The target was a DUF3630 family protein from Hymenobacter.

Target sequence: MVQFFPSRWVGNQWPSIEMEPVETILFQLVLCYLADSYQFQLPPLVHTLDGCFADFELLGVEASLDLDNWSLSFACPDEAVRDQVLLTLQELPPDFFELIK

Starting nanobody, numbered sequentially along the chain: ELQLVESGGGLVQAGGSLTVSCAASGRTLRGYVTGWSRQAPGKERELVAGIFVAGSTYYADSVKGRFTISRDNAKNTLYLQMNSLKPEDTAMYYCAAIPAYLFQNIGDSDFDYWGQGTQVTVSG

Modelled complex:
């Protein structure tokens, strides 16, 4: 079951959206959906030892979508923007995610 | 497995209108980037319209203002409404889809799933 819930990154205190399951396909689906919803170009993925991340601009602020072995999360410095993005993701119907096994 | 079947093609006079449909089965289209491509004899295949996962649309310059793409998620069906048809719109029209997580760029995308096509012929 795909879930989205609000939190905050420890290191920089950015408001965040934590996501389950922690899976590459969910990362890619979320990135594609946000790019369409907020009309930004799909950024290149940056691969790391632990996973990958993508940086972009959304509603006039910088944002990041990060995947590692422990977590999949969106974060940005603006709490109101984070809250708006959370609502956007929570409106998605379950069958949007049917390709995640 | 996603399967796509086009219908609604036919012969129409220049200036006329026609709607083609693409019925999808096996999977919901909701998680796919979808579109219509066409190929006329002796020409390369051209992407004419697309719909992204949140509903924004793409149109090639050659059809912009005349064609309207839409998707009915409840019927799992993609449509192309073609108005003000010209003889140069004569082509085989194909429905196409790619899973959103594989999508890179609408202009460069090789779609994964294709229908068999429906012929549109514009006379006049």
């Amino acid at each position: 079951m795909v879930q989205f819930f609000p939190s905050r990154w420890v290191g920089n205190q950015w408001p965040s959206i934590e996501m389950e399951p922690v899976e590459t396909i969910l990362f890619q689906l979320v990135l594609c959906y946000l790019a369409d919803s907020y009309q930004f170009q799909l950024p290149p993925l940056v691969h790391t030892l632990d996973g990958c991340f993508a940086d972009f601009e959304l509603l006039g602020v910088e944002a990041s979508l990060d995947l590692d072995n422990w977590s999949l999360s969106f974060a940005c410095p603006d709490e109101a923007v984070r809250d708006q993005v959370l609502l956007t993701l929570q409106e998605l119907p379950p069958d949007f995610f049917e390709l995640i096994k | 497995e996603l399967q796509l079947v086009e219908s609604g093609g036919g012969l129409v006079q220049a200036g006329g209108s026609l709607t083609v449909s693409c019925a999808a089965s096996g999977r919901t289209l909701r998680g796919y980037v979808t579109g219509w491509s066409r190929q006329a004899p002796g020409k390369e295949r051209e992407l004419v319209a697309g719909i992204f996962v949140a509903g924004s649309t793409y149109y090639a310059d050659s059809v912009k203002g005349r064609f309207t793409i839409s998707r009915d998620n409840a019927k799992n069906t993609l449509y192309l409404q073609m108005n003000s048809l010209k003889p140069e719109d004569t082509a085989m029209y194909y429905c196409a889809a790619i899973p959103a997580y594989l999508f890179q760029n609408i202009g460069d995308s090789d779609f994964d799933y294709w229908g068999q096509g429906t012929q549109v012929t514009v006379s006049g």

All structures and changes in binding described here were computed, and none was measured.

## Mutant 1: R30S

R30S, in CDR1, was predicted to be neutral, and the starting design remained the running best. The arginine had lain against target P93, D95 and F96, forming a salt bridge with D95. Serine instead hydrogen-bonded to target D95 and to the backbone of D95 and F96. Amid small shifts elsewhere, these bonds may have offset what was lost.

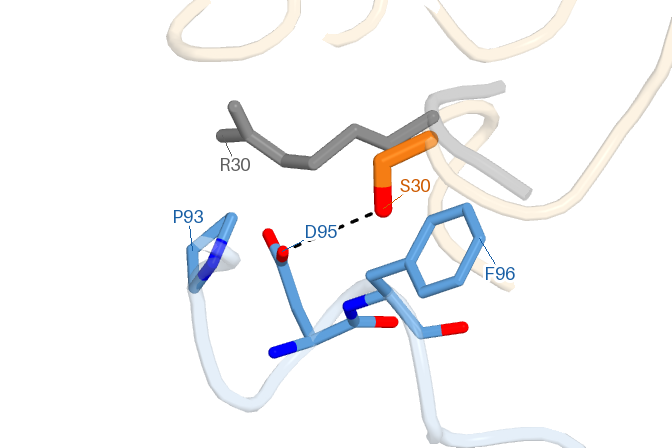
R30S is shown with the old side chain in gray, the new one in orange, and target P93, D95 and F96 in blue. Here and below, any dashes link polar atoms that lie close in one sampled model; a bond that most other predictions lack is treated as absent in the text.

## Mutant 2: Y101P

With Y101P, in CDR3, predicted affinity decreased sharply, and the substitution was dropped. The tyrosine had covered a largely hydrophobic patch formed by target I25, Q28, L29 and L99. The mutant could not be placed reliably on the target, so its contacts were unknown, but proline was probably too small to cover that surface.

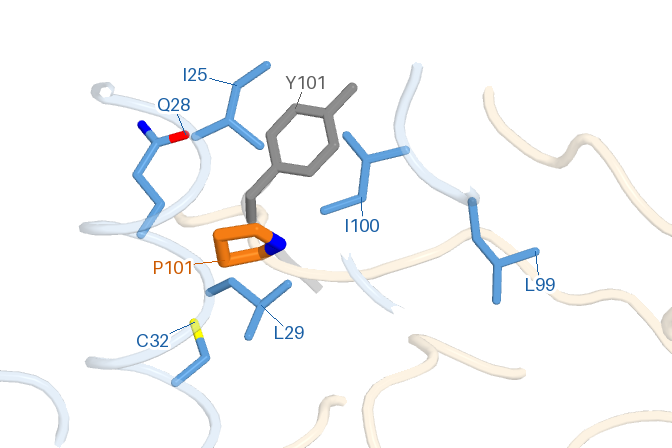
Y101P is shown with target I25, Q28, L29, C32, L99 and I100.

## Mutant 3: R30I

R30I ranked higher and became the running best. Isoleucine kept the arginine's contacts with target P93, D95 and F96 but gave up the salt bridge, while binder T28 lost its packing against target E98. The proline and phenylalanine rings make this site substantially nonpolar, and a compact hydrocarbon may have suited them better than a long, charged side chain.

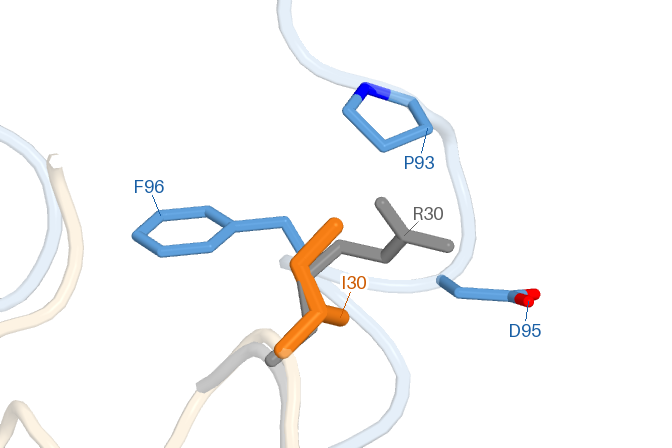
R30I is shown beside target P93, D95 and F96.

## Mutant 4: V53L and P99F

Together, V53L in CDR2 and P99F in CDR3 increased predicted affinity, and both were carried forward. Leucine, like valine, sat against target C32, Y33 and F96 and made a backbone hydrogen bond to D36. Binder P99 had reached only target L99, whereas phenylalanine also covered I25, Q28 and L29, and binder Y101 withdrew from target I25, L29 and L99.

Elsewhere, binder T28 gained packing and a hydrogen bond with target E98, and binder S56 added a backbone hydrogen bond to target D36. Fuller hydrophobic packing could explain the gain, but neither substitution could be credited alone.

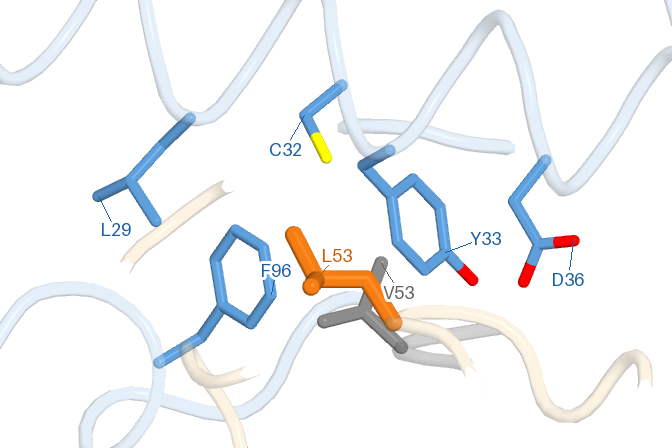
V53L is shown among target L29, C32, Y33, D36 and F96.

## Mutant 5: G31A

G31A, in CDR1, was predicted to be beneficial and joined the running best. Glycine had only grazed target L29 and F96, while alanine rested against F96. The added methyl group probably filled a small gap beside the ring, and it may also have made the loop less flexible.

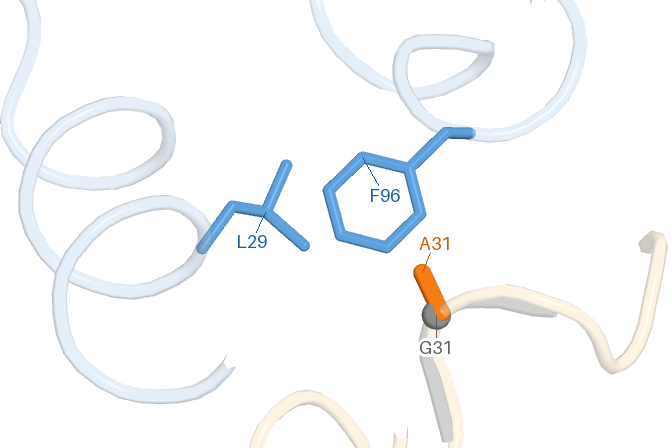
G31A is shown next to target L29 and F96.

## Mutant 6: F52Y

F52Y, in CDR2, left predicted affinity essentially unchanged and was not kept. Either ring leaned against target D36, and the added hydroxyl found no hydrogen-bonding partner on the target.

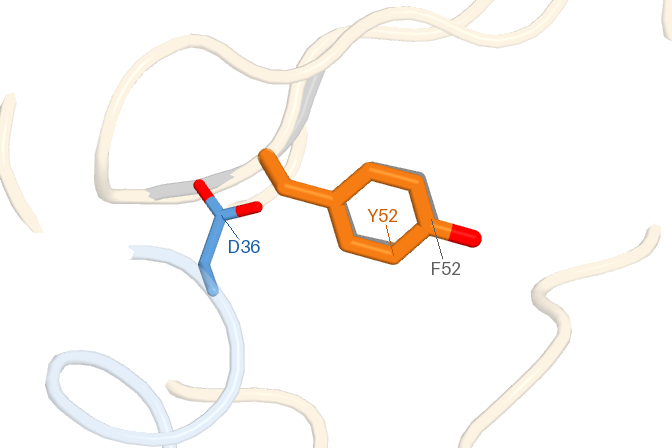
F52Y is shown with target D36.

## Mutant 7: G55S

The G55S mutant ranked level with the running best and was set aside. This CDR2 position bonded to target D36 through its backbone, which serine did just as glycine had. Neighboring binder S56 lost its hydrogen bond to target Q39 at no evident cost, suggesting that this bond contributed little.

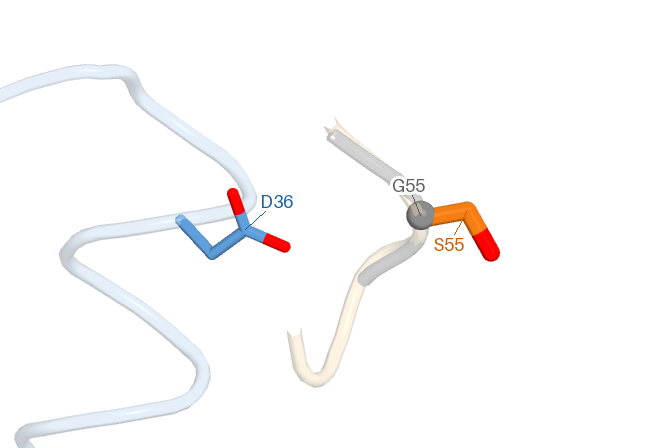
G55S is shown beside target D36.

## Mutant 8: A100Q

A100Q, in CDR3, was predicted to be deleterious, so alanine stayed. It had nestled against target Q28, L29 and C32, with a backbone hydrogen bond to Q28. Glutamine touched and hydrogen-bonded to Q28 alone, and the backbone bond was gone.

Binder L53, F99 and L102 also lost contact with target F96, Q28 and L31, respectively. The longer side chain seemed to prop the binder away from the target helix.

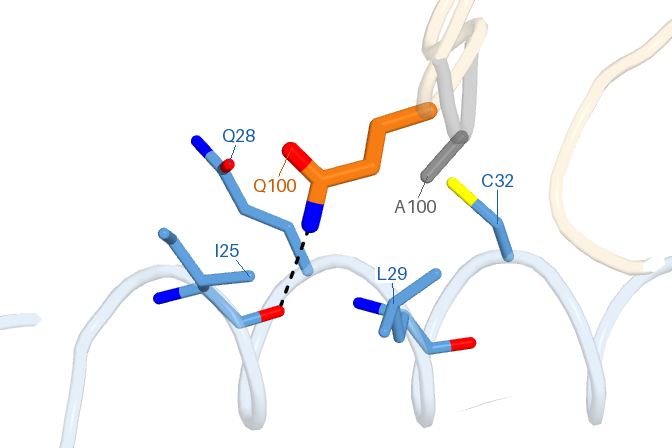
A100Q is shown with target I25, Q28, L29 and C32.

## Mutant 9: T28N

T28N, in CDR1, made no appreciable difference to predicted affinity, and threonine was retained. Asparagine reproduced its packing against target D95 and E98 and its hydrogen bonds to E98, including the backbone bond. Either small polar residue appeared to suit this acidic stretch.

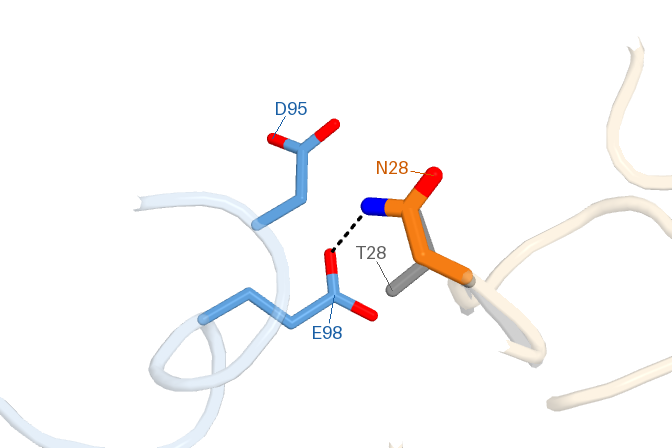
T28N is shown alongside target D95 and E98.

## Mutant 10: I30M

I30M was predicted to be neutral, and the running best kept isoleucine. Methionine met the same target residues, P93, D95 and F96, consistent with a site that favored nonpolar character without requiring a branched shape.

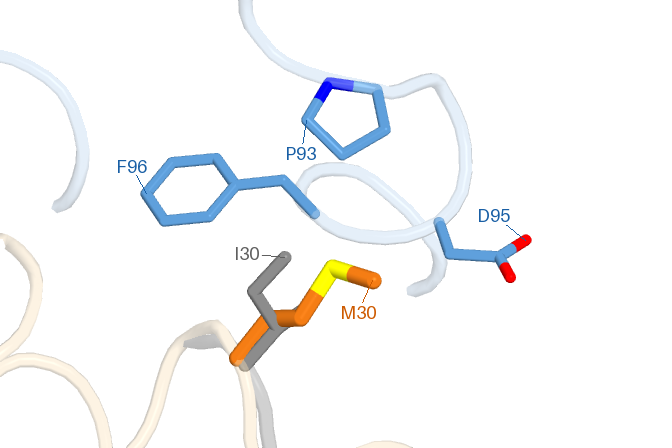
I30M is shown with target P93, D95 and F96.

## Mutant 11: R27W and A100V

The mutant combining R27W in CDR1 with A100V in CDR3 ranked lower, and neither substitution was kept. Tryptophan preserved the arginine's contact with target L99 and added E98, and binder Y32 also gained contact with target L99. Valine stayed against target Q28 and L29 but lost C32 and the backbone hydrogen bond to Q28.

As with A100Q, binder F99 parted from target Q28, and binder L102 from target L31. That repetition pointed to crowding at binder position 100, although the tryptophan's effect could not be separated.

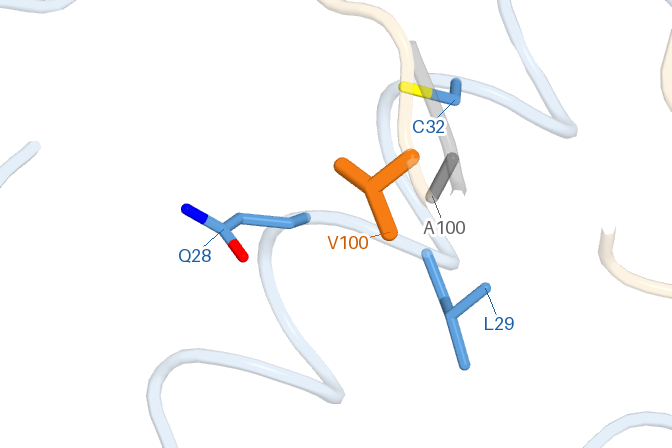
A100V is shown against target Q28, L29 and C32.

## Mutant 12: Y101P

Y101P, made this time on a running best that carried F99, increased predicted affinity and was adopted. The tyrosine now only brushed target C32 and L42, as did the proline, while binder Q104 gained contact with target L42.

In the starting design this substitution had stripped the cover from the patch around target I25 and L29. Binder F99 had since taken over that patch, which probably made the tyrosine dispensable. Proline's own contacts did not explain the gain, though it may have stiffened CDR3 in a favorable shape.

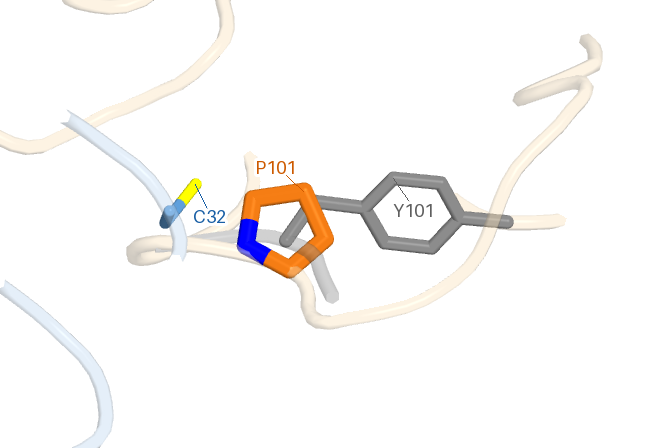
Y101P is shown near target C32.

## Mutant 13: S56V

S56V, in CDR2, ranked far lower and was discarded. Serine had hydrogen-bonded to target D36 and Q39, with a backbone bond to D36 as well. Valine lost all of these and merely touched D36. Since the Q39 bond had seemed expendable in the G55S mutant, the likelier cause was leaving the D36 carboxylate facing hydrocarbon in place of hydrogen-bond donors.

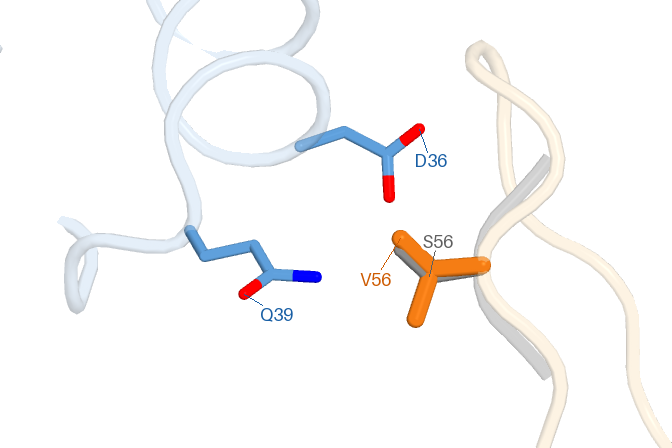
S56V is shown with target D36 and Q39.

## Mutant 14: I30S and L53I

Pairing I30S in CDR1 with L53I in CDR2 decreased predicted affinity, and the running best stood. Serine kept contact with target F96 but lost P93 and D95. Isoleucine at binder position 53 still met target C32, Y33 and F96, but lacked leucine's backbone hydrogen bond to D36. Either loss, or both, could have been responsible.

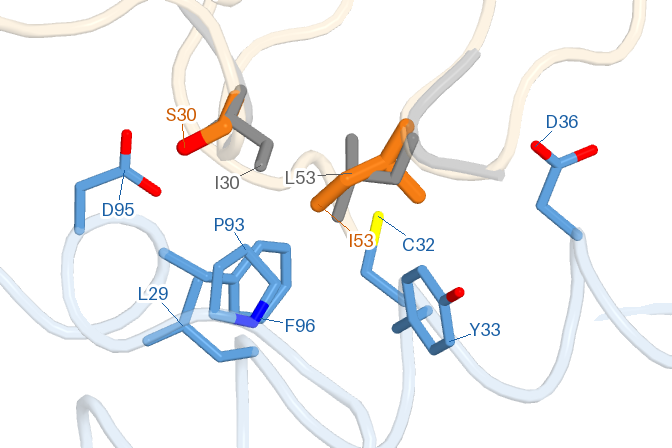
L53I and I30S are shown with target L29, C32, Y33, D36, P93, D95 and F96.

## Mutant 15: A54N

A54N, in CDR2, was predicted to be strongly deleterious and was not kept. Alanine had been tucked against target Y33, D36 and S37, its backbone bonded to D36. No dependable model of the mutant complex emerged, but the alanine's close surroundings suggested too little room for asparagine.

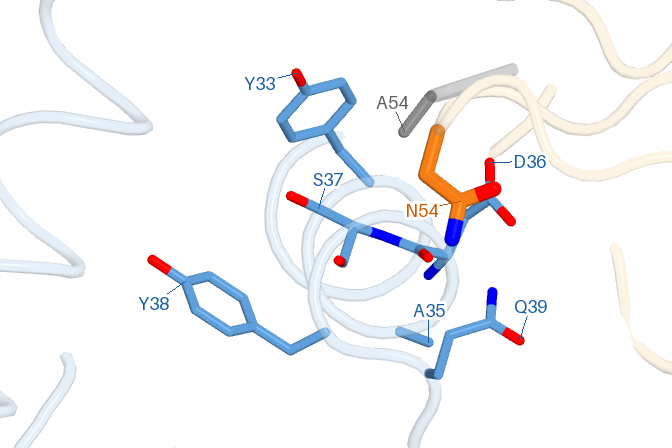
A54N is shown superposed on the earlier design's pose, with target Y33, A35, D36, S37, Y38 and Q39.

## Mutant 16: F99L

With F99L, in CDR3, predicted affinity held steady, and phenylalanine remained. The leucine kept contact with target L99 and gave up packing against I25, Q28 and L29, but gained a backbone hydrogen bond to Q28. That bond may have compensated for the smaller side chain, so an aromatic ring did not appear essential.

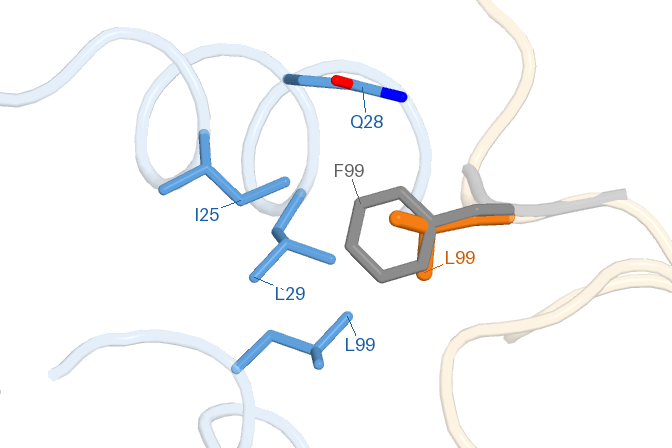
Binder F99L is shown with target I25, Q28, L29 and L99.

## Mutant 17: L53F

L53F, in CDR2, caused a large decrease in predicted affinity and was rejected. Phenylalanine retained leucine's contacts with target C32 and Y33 and the backbone bond to D36, but lost F96. Binder A54 also came away from target Y33, and binder S56 lost its backbone bond to target D36. The ring was probably too bulky and disturbed the neighboring loop residues.

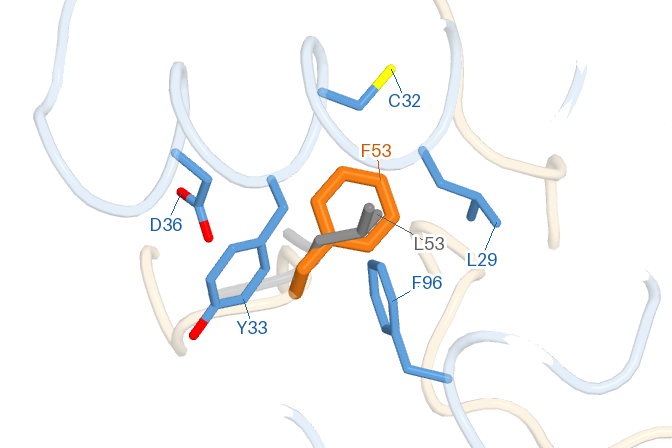
L53F is shown among target L29, C32, Y33, D36 and F96.

## The final design and the target's preferences

The overall best design carried R30I, G31A, V53L, P99F and Y101P. It ranked far higher than the starting nanobody, and its interface was predicted with confidence.

Final sequence: ELQLVESGGGLVQAGGSLTVSCAASGRTLIAYVTGWSRQAPGKERELVAGIFLAGSTYYADSVKGRFTISRDNAKNTLYLQMNSLKPEDTAMYYCAAIFAPLFQNIGDSDFDYWGQGTQVTVSG

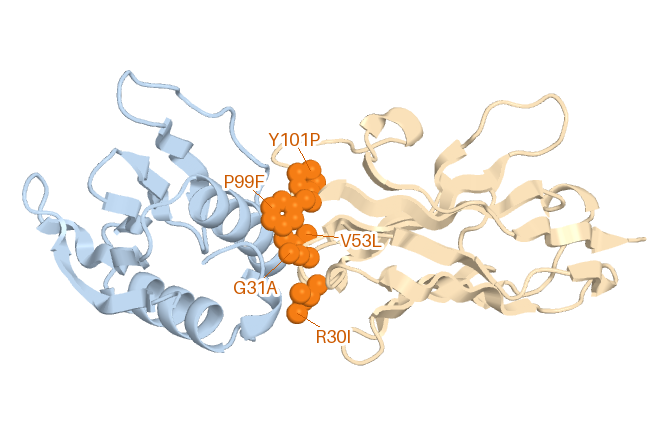
The whole final complex is shown with the target in pale blue, the binder in pale orange, and side chains that differ from the start as orange spheres.

In CDR2, the predictions favored hydrogen bonds from binder residues 53 to 56 converging on target D36. This arrangement was best served by a medium aliphatic residue such as leucine at 53, a small alanine at 54 and a hydrogen-bonding serine at 56. Phenylalanine at 53, asparagine at 54 and valine at 56 were the clearest choices to avoid, whereas tyrosine at 52 and serine at 55 were tolerated.

In CDR1, they favored nonpolar side chains near target P93 and F96, with isoleucine or methionine at binder position 30 and alanine at 31. A small polar residue, threonine or asparagine, suited binder position 28 beside target D95 and E98.

In CDR3, they favored phenylalanine or leucine at binder position 99, against target L99, and alanine at binder position 100, where both mutants with larger side chains ranked lower. Binder L102 and Q104 extended the interface toward target L31 and L42. Proline at binder position 101 was favored only after F99 had taken over the hydrophobic patch, so the predictions argued against removing a large contact residue before another could do its job.